# Tuning a helical minibinder against UPF0235 protein GX616_19675

The starting design was a 94-residue minibinder that laid its first and third helices across strands and loops of UPF0235 protein GX616_19675, from Planctomycetota.

Target sequence: MIQLSQQGDDVLLPVKVVPKSSRDKIVGELDGALKITVAAAPEKGAANDAVCKLLAKALGLRASQVTVETGHGSPRKTIRISGVSLDTVCGGLPIGKT

Starting binder: MSKEEFRRRVIEYIREWLELAYEELAEEAGISVEDVDDVKEEVEKALVEIVEEYENEGNYGDLEDVQNELVVEVFDRLEEYLKERKRRKEEENQ

The two are predicted to dock like this:
Amino acid sequence: MIQLSQQGDDVLLPVKVVPKSSRDKIVGELDGALKITVAAAPEKGAANDAVCKLLAKALGLRASQVTVETGHGSPRKTIRISGVSLDTVCGGLPIGKT
Amino acid sequence: MSKEEFRRRVIEYIREWLELAYEELAEEAGISVEDVDDVKEEVEKALVEIVEEYENEGNYGDLEDVQNELVVEVFDRLEEYLKERKRRKEEENQ
Repeated sequence: MIQLSQQGDDVLLPVKVVPKSSRDKIVGELDGALKITVAAAPEKGAANDAVCKLLAKALGLRASQVTVETGHGSPRKTIRISGVSLDTVCGGLPIGKT
Repeated sequence: MSKEEFRRRVIEYIREWLELAYEELAEEAGISVEDVDDVKEEVEKALVEIVEEYENEGNYGDLEDVQNELVVEVFDRLEEYLKERKRRKEEENQ
């Protein structure tokens, strides 16, 4: 189960990023985090941009609503998603709820 | 920062990215989970070699810049090893 948390009007989402994959995709749960692949190189700025864009698209949000909170230089990141509830994020992502 | 600490931080940074990548990228390449350990061993050797070559050139840059440069080189080697393993499996099946 992904260890999501609500912080005011924001959701904090732990992710684990695999770079240089064949495509950008949301894979599923890995040890309490959302596993994401990106084609981008494992460079700090490129991978961060790719992750945030992928999540914003998946949730139907504006790019400004999805940012990296921690782990800017790490494959293990916390993403801040603004203006949404836990239920909205859980319903929009493949995070083990059926 | 000492040369030893610089080296350690470069290697740890690259290993952090690799730790999550092995199984996922091997799966994309059609390499079995049982064969992933061999890929890990080869990439670890390449990581050490790449860092040592950088050190032997004597060109120490900012830590973050070096981390970003060398992690790309290591991932290029991982991609090469995965492609070679896929090619060998295809030849065996012909």

On helix 1, W17, L20 and L25 covered a surface that included target V18, P19, P42 and P75, while E16 and E19 paired with target R76. Helix 3 set F75 against target P19, K20 and P42, and offered acidic side chains to target K20 and K44. All structures and binding outcomes here came from computation, with nothing measured experimentally.

Each candidate was compared with the parent sequence, the best design at that point, and only improvements were carried forward. Mutations always refer to the binder.

## E19D + L20E + F75S

E19 formed a salt bridge with target R76, L20 lay against target K16, P75 and R76, and F75 covered target P19, K20 and P42. The candidate was predicted to bind far worse and could not be placed reliably. Stripping away nonpolar surface was a plausible cause, though no mutation was isolated.

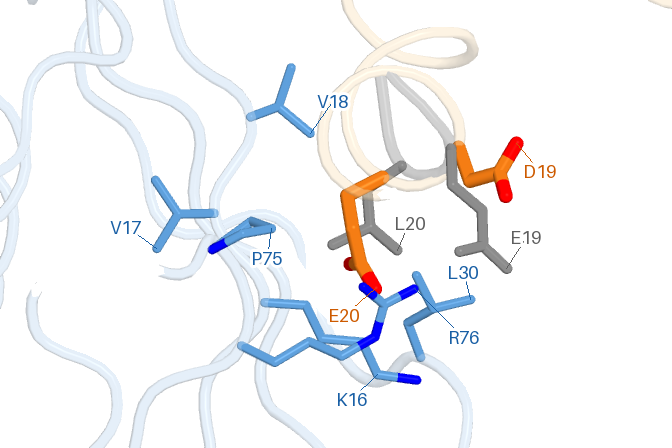
L20E and E19D overlaid on the parent pose near target K16, P75 and R76, with old side chains gray, new ones orange and target residues blue. Throughout, dashed lines are the polar contacts of just the one model drawn; the description keeps to bonds found in a majority of the models.

## E19R

This mutation reversed the charge of a residue paired with target R76. Predicted binding was far worse, with no dependable pose, perhaps because the two arginines repelled each other.

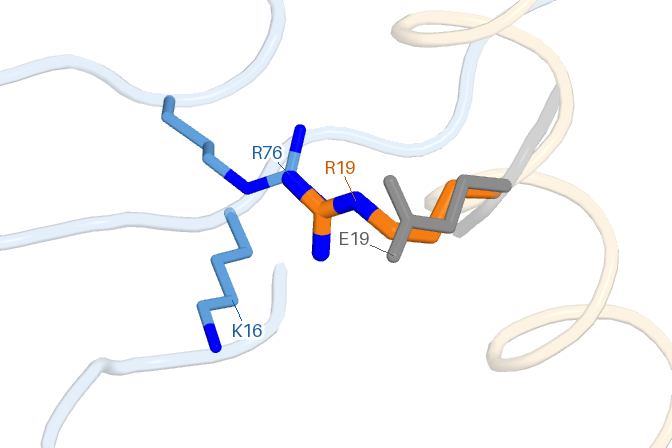
E19R overlaid on the parent pose beside target K16 and R76.

## E16I + N68M + E79R

E16 contacted target S74, P75 and R76, N68 grazed target E43 and K44, and E79 paired with target K20. Together the mutations were predicted to make binding far worse. The pose was uncertain, but removing acidic partners from basic target residues probably contributed.

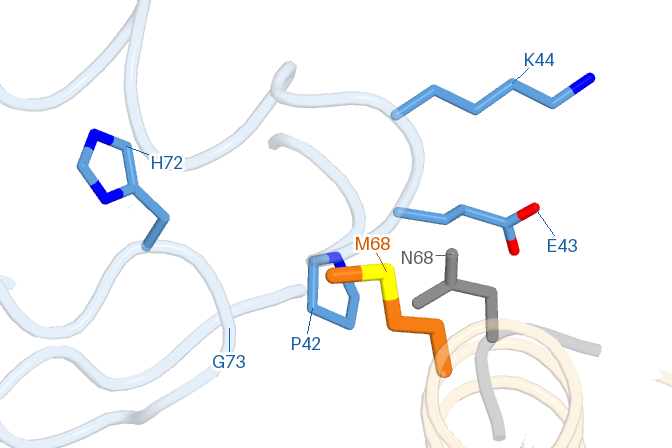
N68M near target P42, E43 and K44.

## Y13D

Y13 only brushed target P42 and G73. With aspartate there, the binder was predicted to bind worse and lacked a clear placement. Such light contacts explained little, although a charge near target backbone may have been costly.

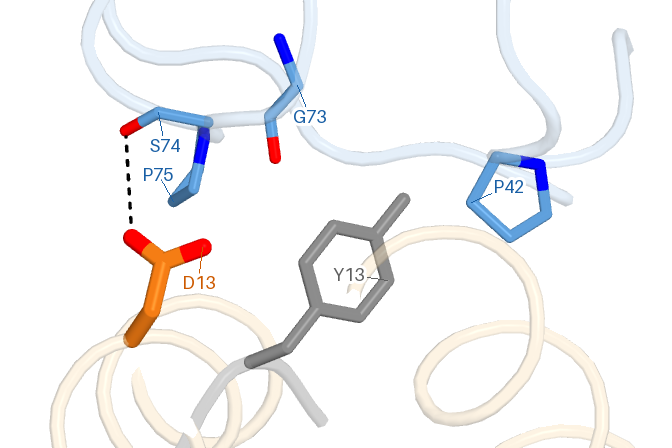
Y13D beside target P42, G73 and S74.

## E24T + N68S + V72S

E24 rested on target V18, K35 and T37, forming a salt bridge with the lysine. N68 skimmed target E43 and K44, and V72 leaned on target P42 and E43. This candidate was predicted to bind better and became the parent sequence.

T24 still met target V18 and K35, now hydrogen bonding to the latter. S68 lay against target E43 and hydrogen bonded to the backbone of target K44, while S72 hardly reached target E43. Small hydroxyl side chains may have fitted these partly polar surfaces more easily.

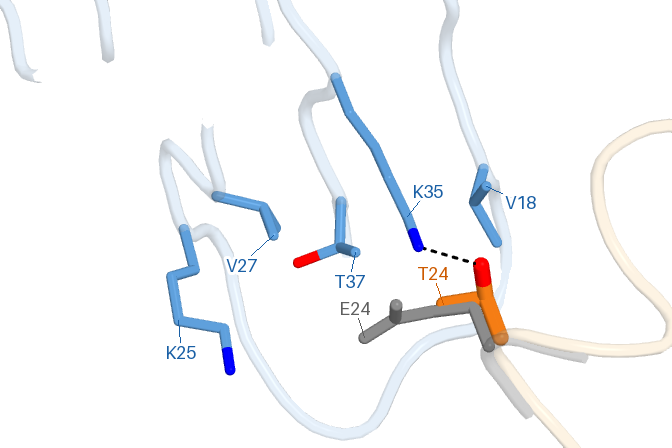
E24T with target V18, K35 and T37.

## L20E + S72H + F75M

L20 sat against target K16, P75 and R76, S72 grazed target E43, and F75 touched target P19 and K20. The prediction was for far worse binding, without a trustworthy pose. Disturbing the nonpolar contacts at positions 20 and 75 was again a likely cause, though the histidine could also have interfered.

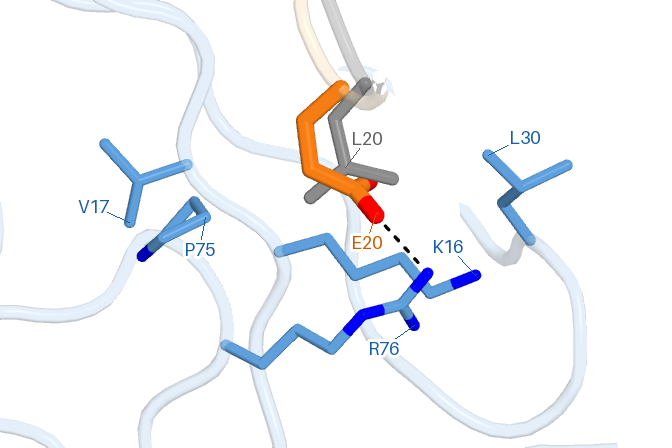
L20E among target K16, L30, P75 and R76.

## W17L

W17 spread over target P19, P42, S74 and P75 and hydrogen bonded to the backbone of target G73. The leucine candidate was predicted to bind far worse, and its placement was unresolved. Leucine has neither a broad ring to lay against prolines nor a side-chain NH to donate, and both losses may have mattered.

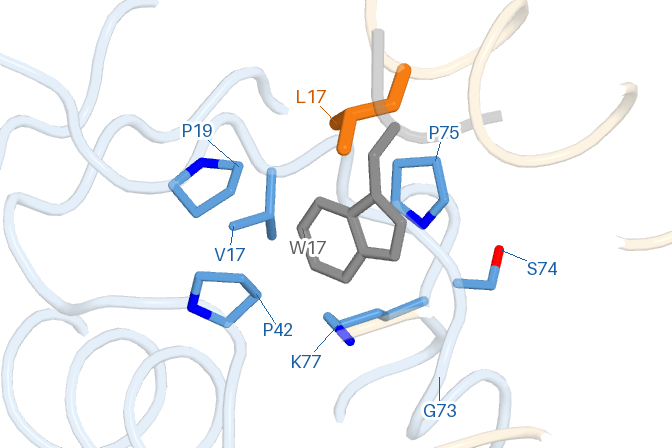
W17L amid target P19, P42, G73 and P75.

## T24W

T24 touched target V18 and hydrogen bonded to target K35. Tryptophan made predicted binding far worse and left no reliable pose. Since glutamate and threonine had both been accommodated, the rigid ring was probably too bulky beside the target strands.

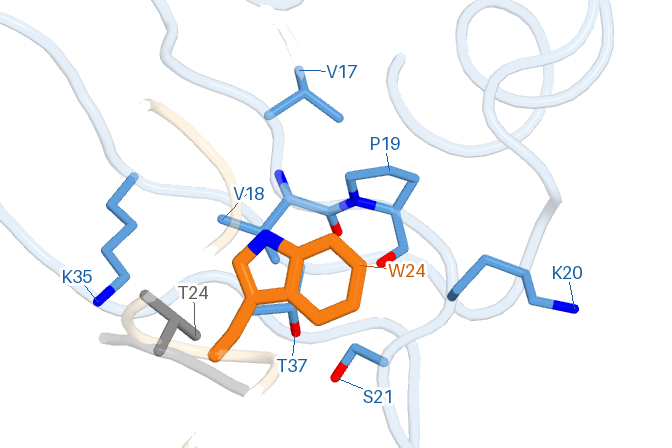
T24W overlaid on the parent pose near target V18, K35 and T37.

## S68N

This reversion removed the serine that contacted target E43 and the backbone of target K44. Predicted binding was essentially unchanged, so S68 stayed. N68 still met target E43 but lacked the backbone hydrogen bond, suggesting that the earlier gain owed more to E24T, V72S or both.

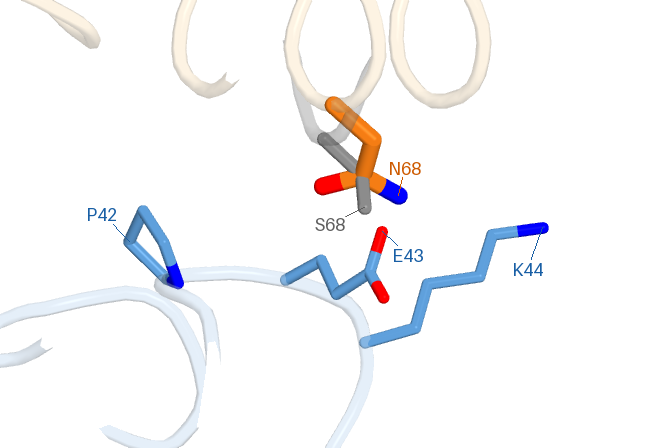
S68N beside target P42, E43 and K44.

## E16D

E16 hydrogen bonded to target S74, touched target P75 and paired with target R76. With the shorter acid, the candidate was predicted to bind better, and it became the parent sequence.

D16 kept the proline contact and salt bridge but lost the hydrogen bond. Binder F75 regained target P42, while L20 drew away from target P75 and R76. A less flexible side chain may have formed the bridge at lower cost, but the contacts gave no clear explanation.

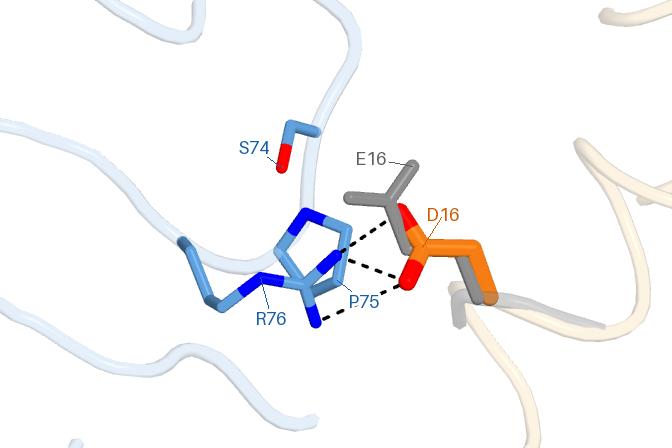
E16D with target S74, P75 and R76.

## E19D + L25A + E79I

E19 and E79 paired with target R76 and K20, respectively, and L25 covered target V18 and S21. This combination was predicted to bind far worse.

D19 preserved its salt bridge, but A25 made no lasting contact and I79 scarcely reached target K20. Binder T24, E28 and F75 also lost interactions. The pattern pointed toward positions 25 and 79 without separating them.

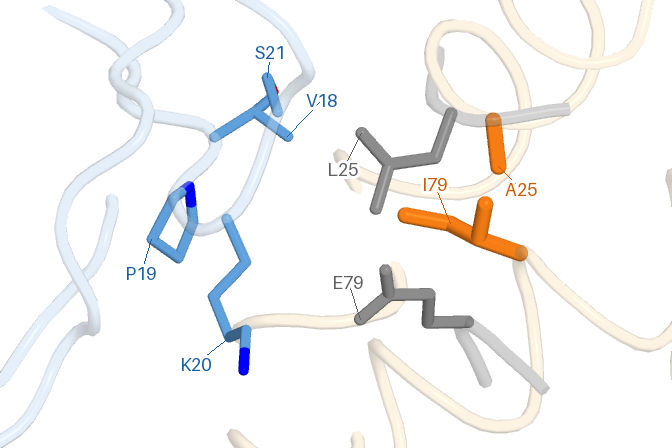
L25A and E79I near target V18, K20 and S21.

## D16P + E28R + F75E

D16 paired with target R76, E28 hydrogen bonded to target S21 and the backbone of target S22, and F75 covered target P19, K20 and P42. Far worse binding was predicted, with no credible pose. A proline in a helix, a reversed charge and an acid facing target prolines could each have been responsible.

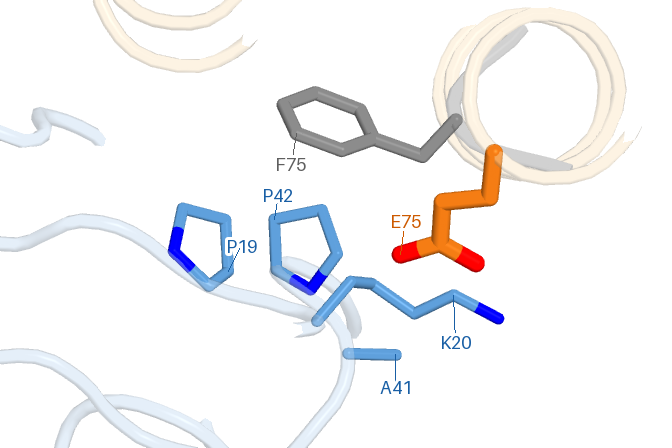
F75E overlaid on the parent pose by target P19, K20 and P42.

## F75V

Here only the ring lying on target P19, K20 and P42 was replaced. The candidate was predicted to bind far worse.

V75 made only glancing contact with target K20, and the binder shifted. Y13 and L20 moved onto target P75, while W17 lost its hold on target P42, G73 and S74. Hydrophobicity alone seemed insufficient: the reach of phenylalanine probably helped seat both helices.

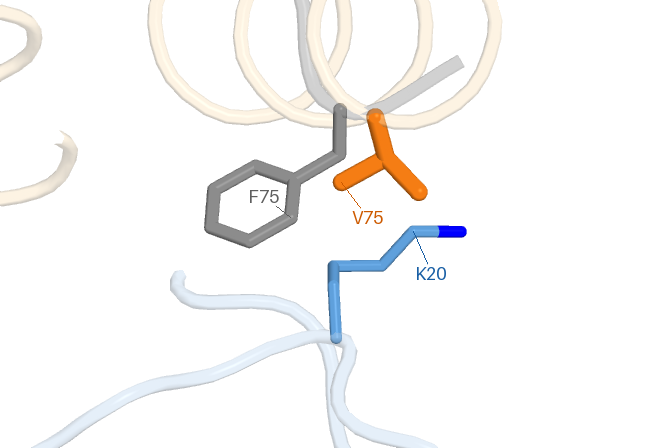
F75V beside target K20, with the old binder overlaid on the new pose.

## A21L + E28A + D76E

A21 lightly touched target V18, E28 hydrogen bonded to target S21 and S22, and D76 paired with target K20. Predicted binding became far worse, and no convincing pose emerged. Crowding at position 21, lost hydrogen bonds and altered salt bridge geometry were all possible causes.

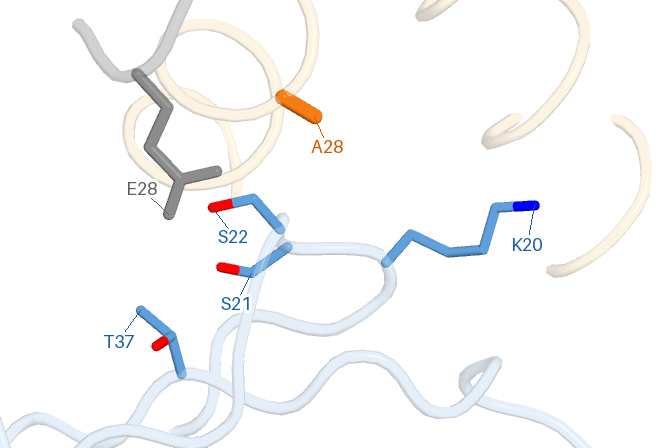
E28A overlaid on the parent pose near target S21 and S22.

## L25P

L25 rested on target V18 and S21. With proline, the binder was predicted to bind far worse and could not be positioned with confidence. Lacking a backbone NH, proline probably distorted helix 1 besides removing leucine's packing.

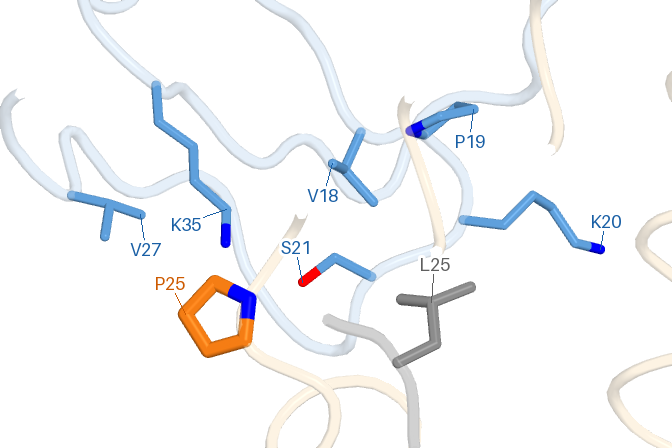
L25P overlaid on the parent pose by target V18 and S21.

## Y13N

This mutation replaced the tyrosine that skimmed target P42 and G73. Better binding was predicted, and N13 entered the parent sequence.

N13 hydrogen bonded to the backbone of target G73. Binder L20, E28 and S72 gained interactions with target P75, S22 and E43, respectively, while T24 lost its packing against target K35. Asparagine can donate a side-chain hydrogen bond and the similarly sized aspartate cannot, which may explain the contrast with Y13D.

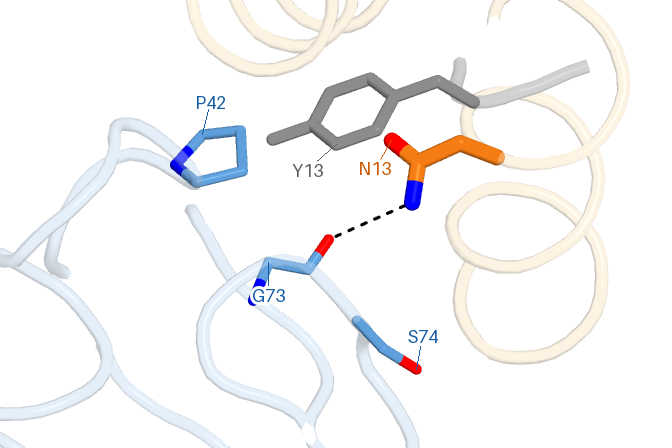
Y13N with target P42, G73 and S74.

## L20T + E79H + Y81I

L20 contacted target K16, P75 and R76, E79 paired with target K20, and Y81 had no stable target contact. The candidate was predicted to bind about as well as the parent sequence and was not kept.

T20 touched target L30, H79 met target K20 and hydrogen bonded to its backbone, and I81 stayed off the interface. Binder S72 gained hydrogen bonds to target K20, while losses included the bridge from E19 to target R76. These changes may have cancelled out.

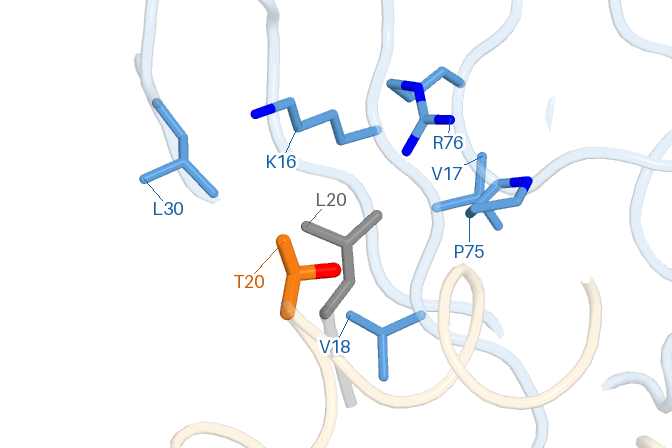
L20T among target K16, L30, P75 and R76.

## V48L + Y60K + E79H

V48, in helix 2, and Y60, in a loop, had no persistent target contact, while E79 paired with target K20. This candidate was predicted to bind better and was adopted.

L48 and K60 remained off the interface, and H79 hydrogen bonded to the backbone of target K20. Binder S72 also bonded to that lysine and touched target P42. Meanwhile, F75 left that proline and S68 lost its bond to target K44. The network around target K20 may have helped, but E79H was never tested alone, and the other mutations could have acted through the binder's fold.

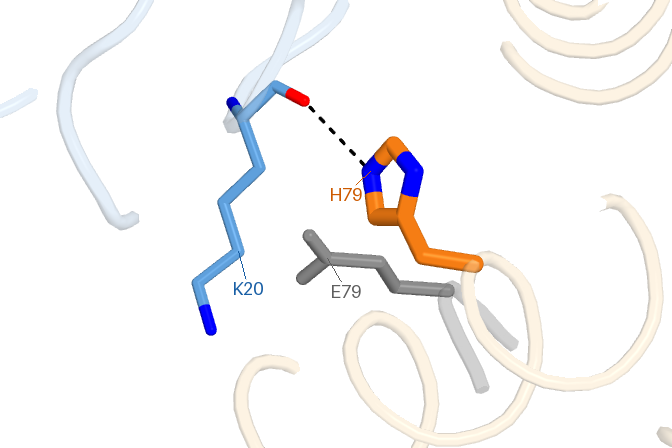
E79H beside target K20.

## What the predictions favored

That last candidate was the best overall, with a confidently modelled interface and far better predicted binding than the start. It carried Y13N + E16D + E24T + V48L + Y60K + N68S + V72S + E79H.

Final binder: MSKEEFRRRVIENIRDWLELAYETLAEEAGISVEDVDDVKEEVEKALLEIVEEYENEGNKGDLEDVQSELVSEVFDRLHEYLKERKRRKEEENQ

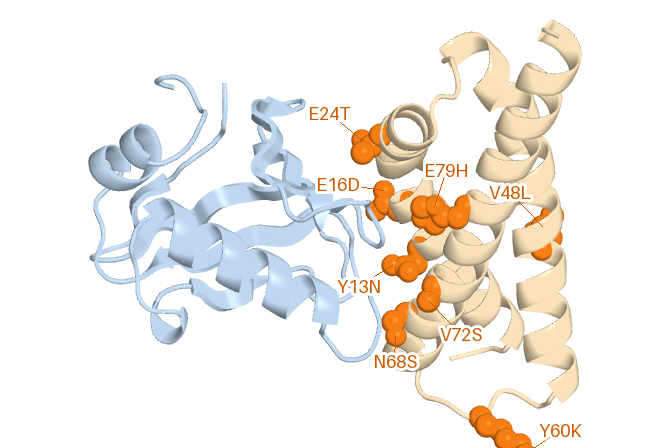
The final complex, with the target pale blue, the binder pale orange and side chains that differ from the start as orange spheres.

The predictions favored large aromatics at binder positions 17 and 75 against the target's proline-bearing loops, supported by leucines at 20 and 25, although threonine at 20 was tolerated in one combination. Around these, they favored a neutral hydrogen bond donor at 13 for target G73, aspartate at 16 and an acid at 19 for target R76, and a modestly sized polar residue at 24 for target K35. With less direct evidence, they supported E28 facing target S21 and S22, and S72, D76 and H79 surrounding target K20.

They argued against shrinking either aromatic, or placing aspartate at 13, arginine at 19, tryptophan at 24 or proline at 25.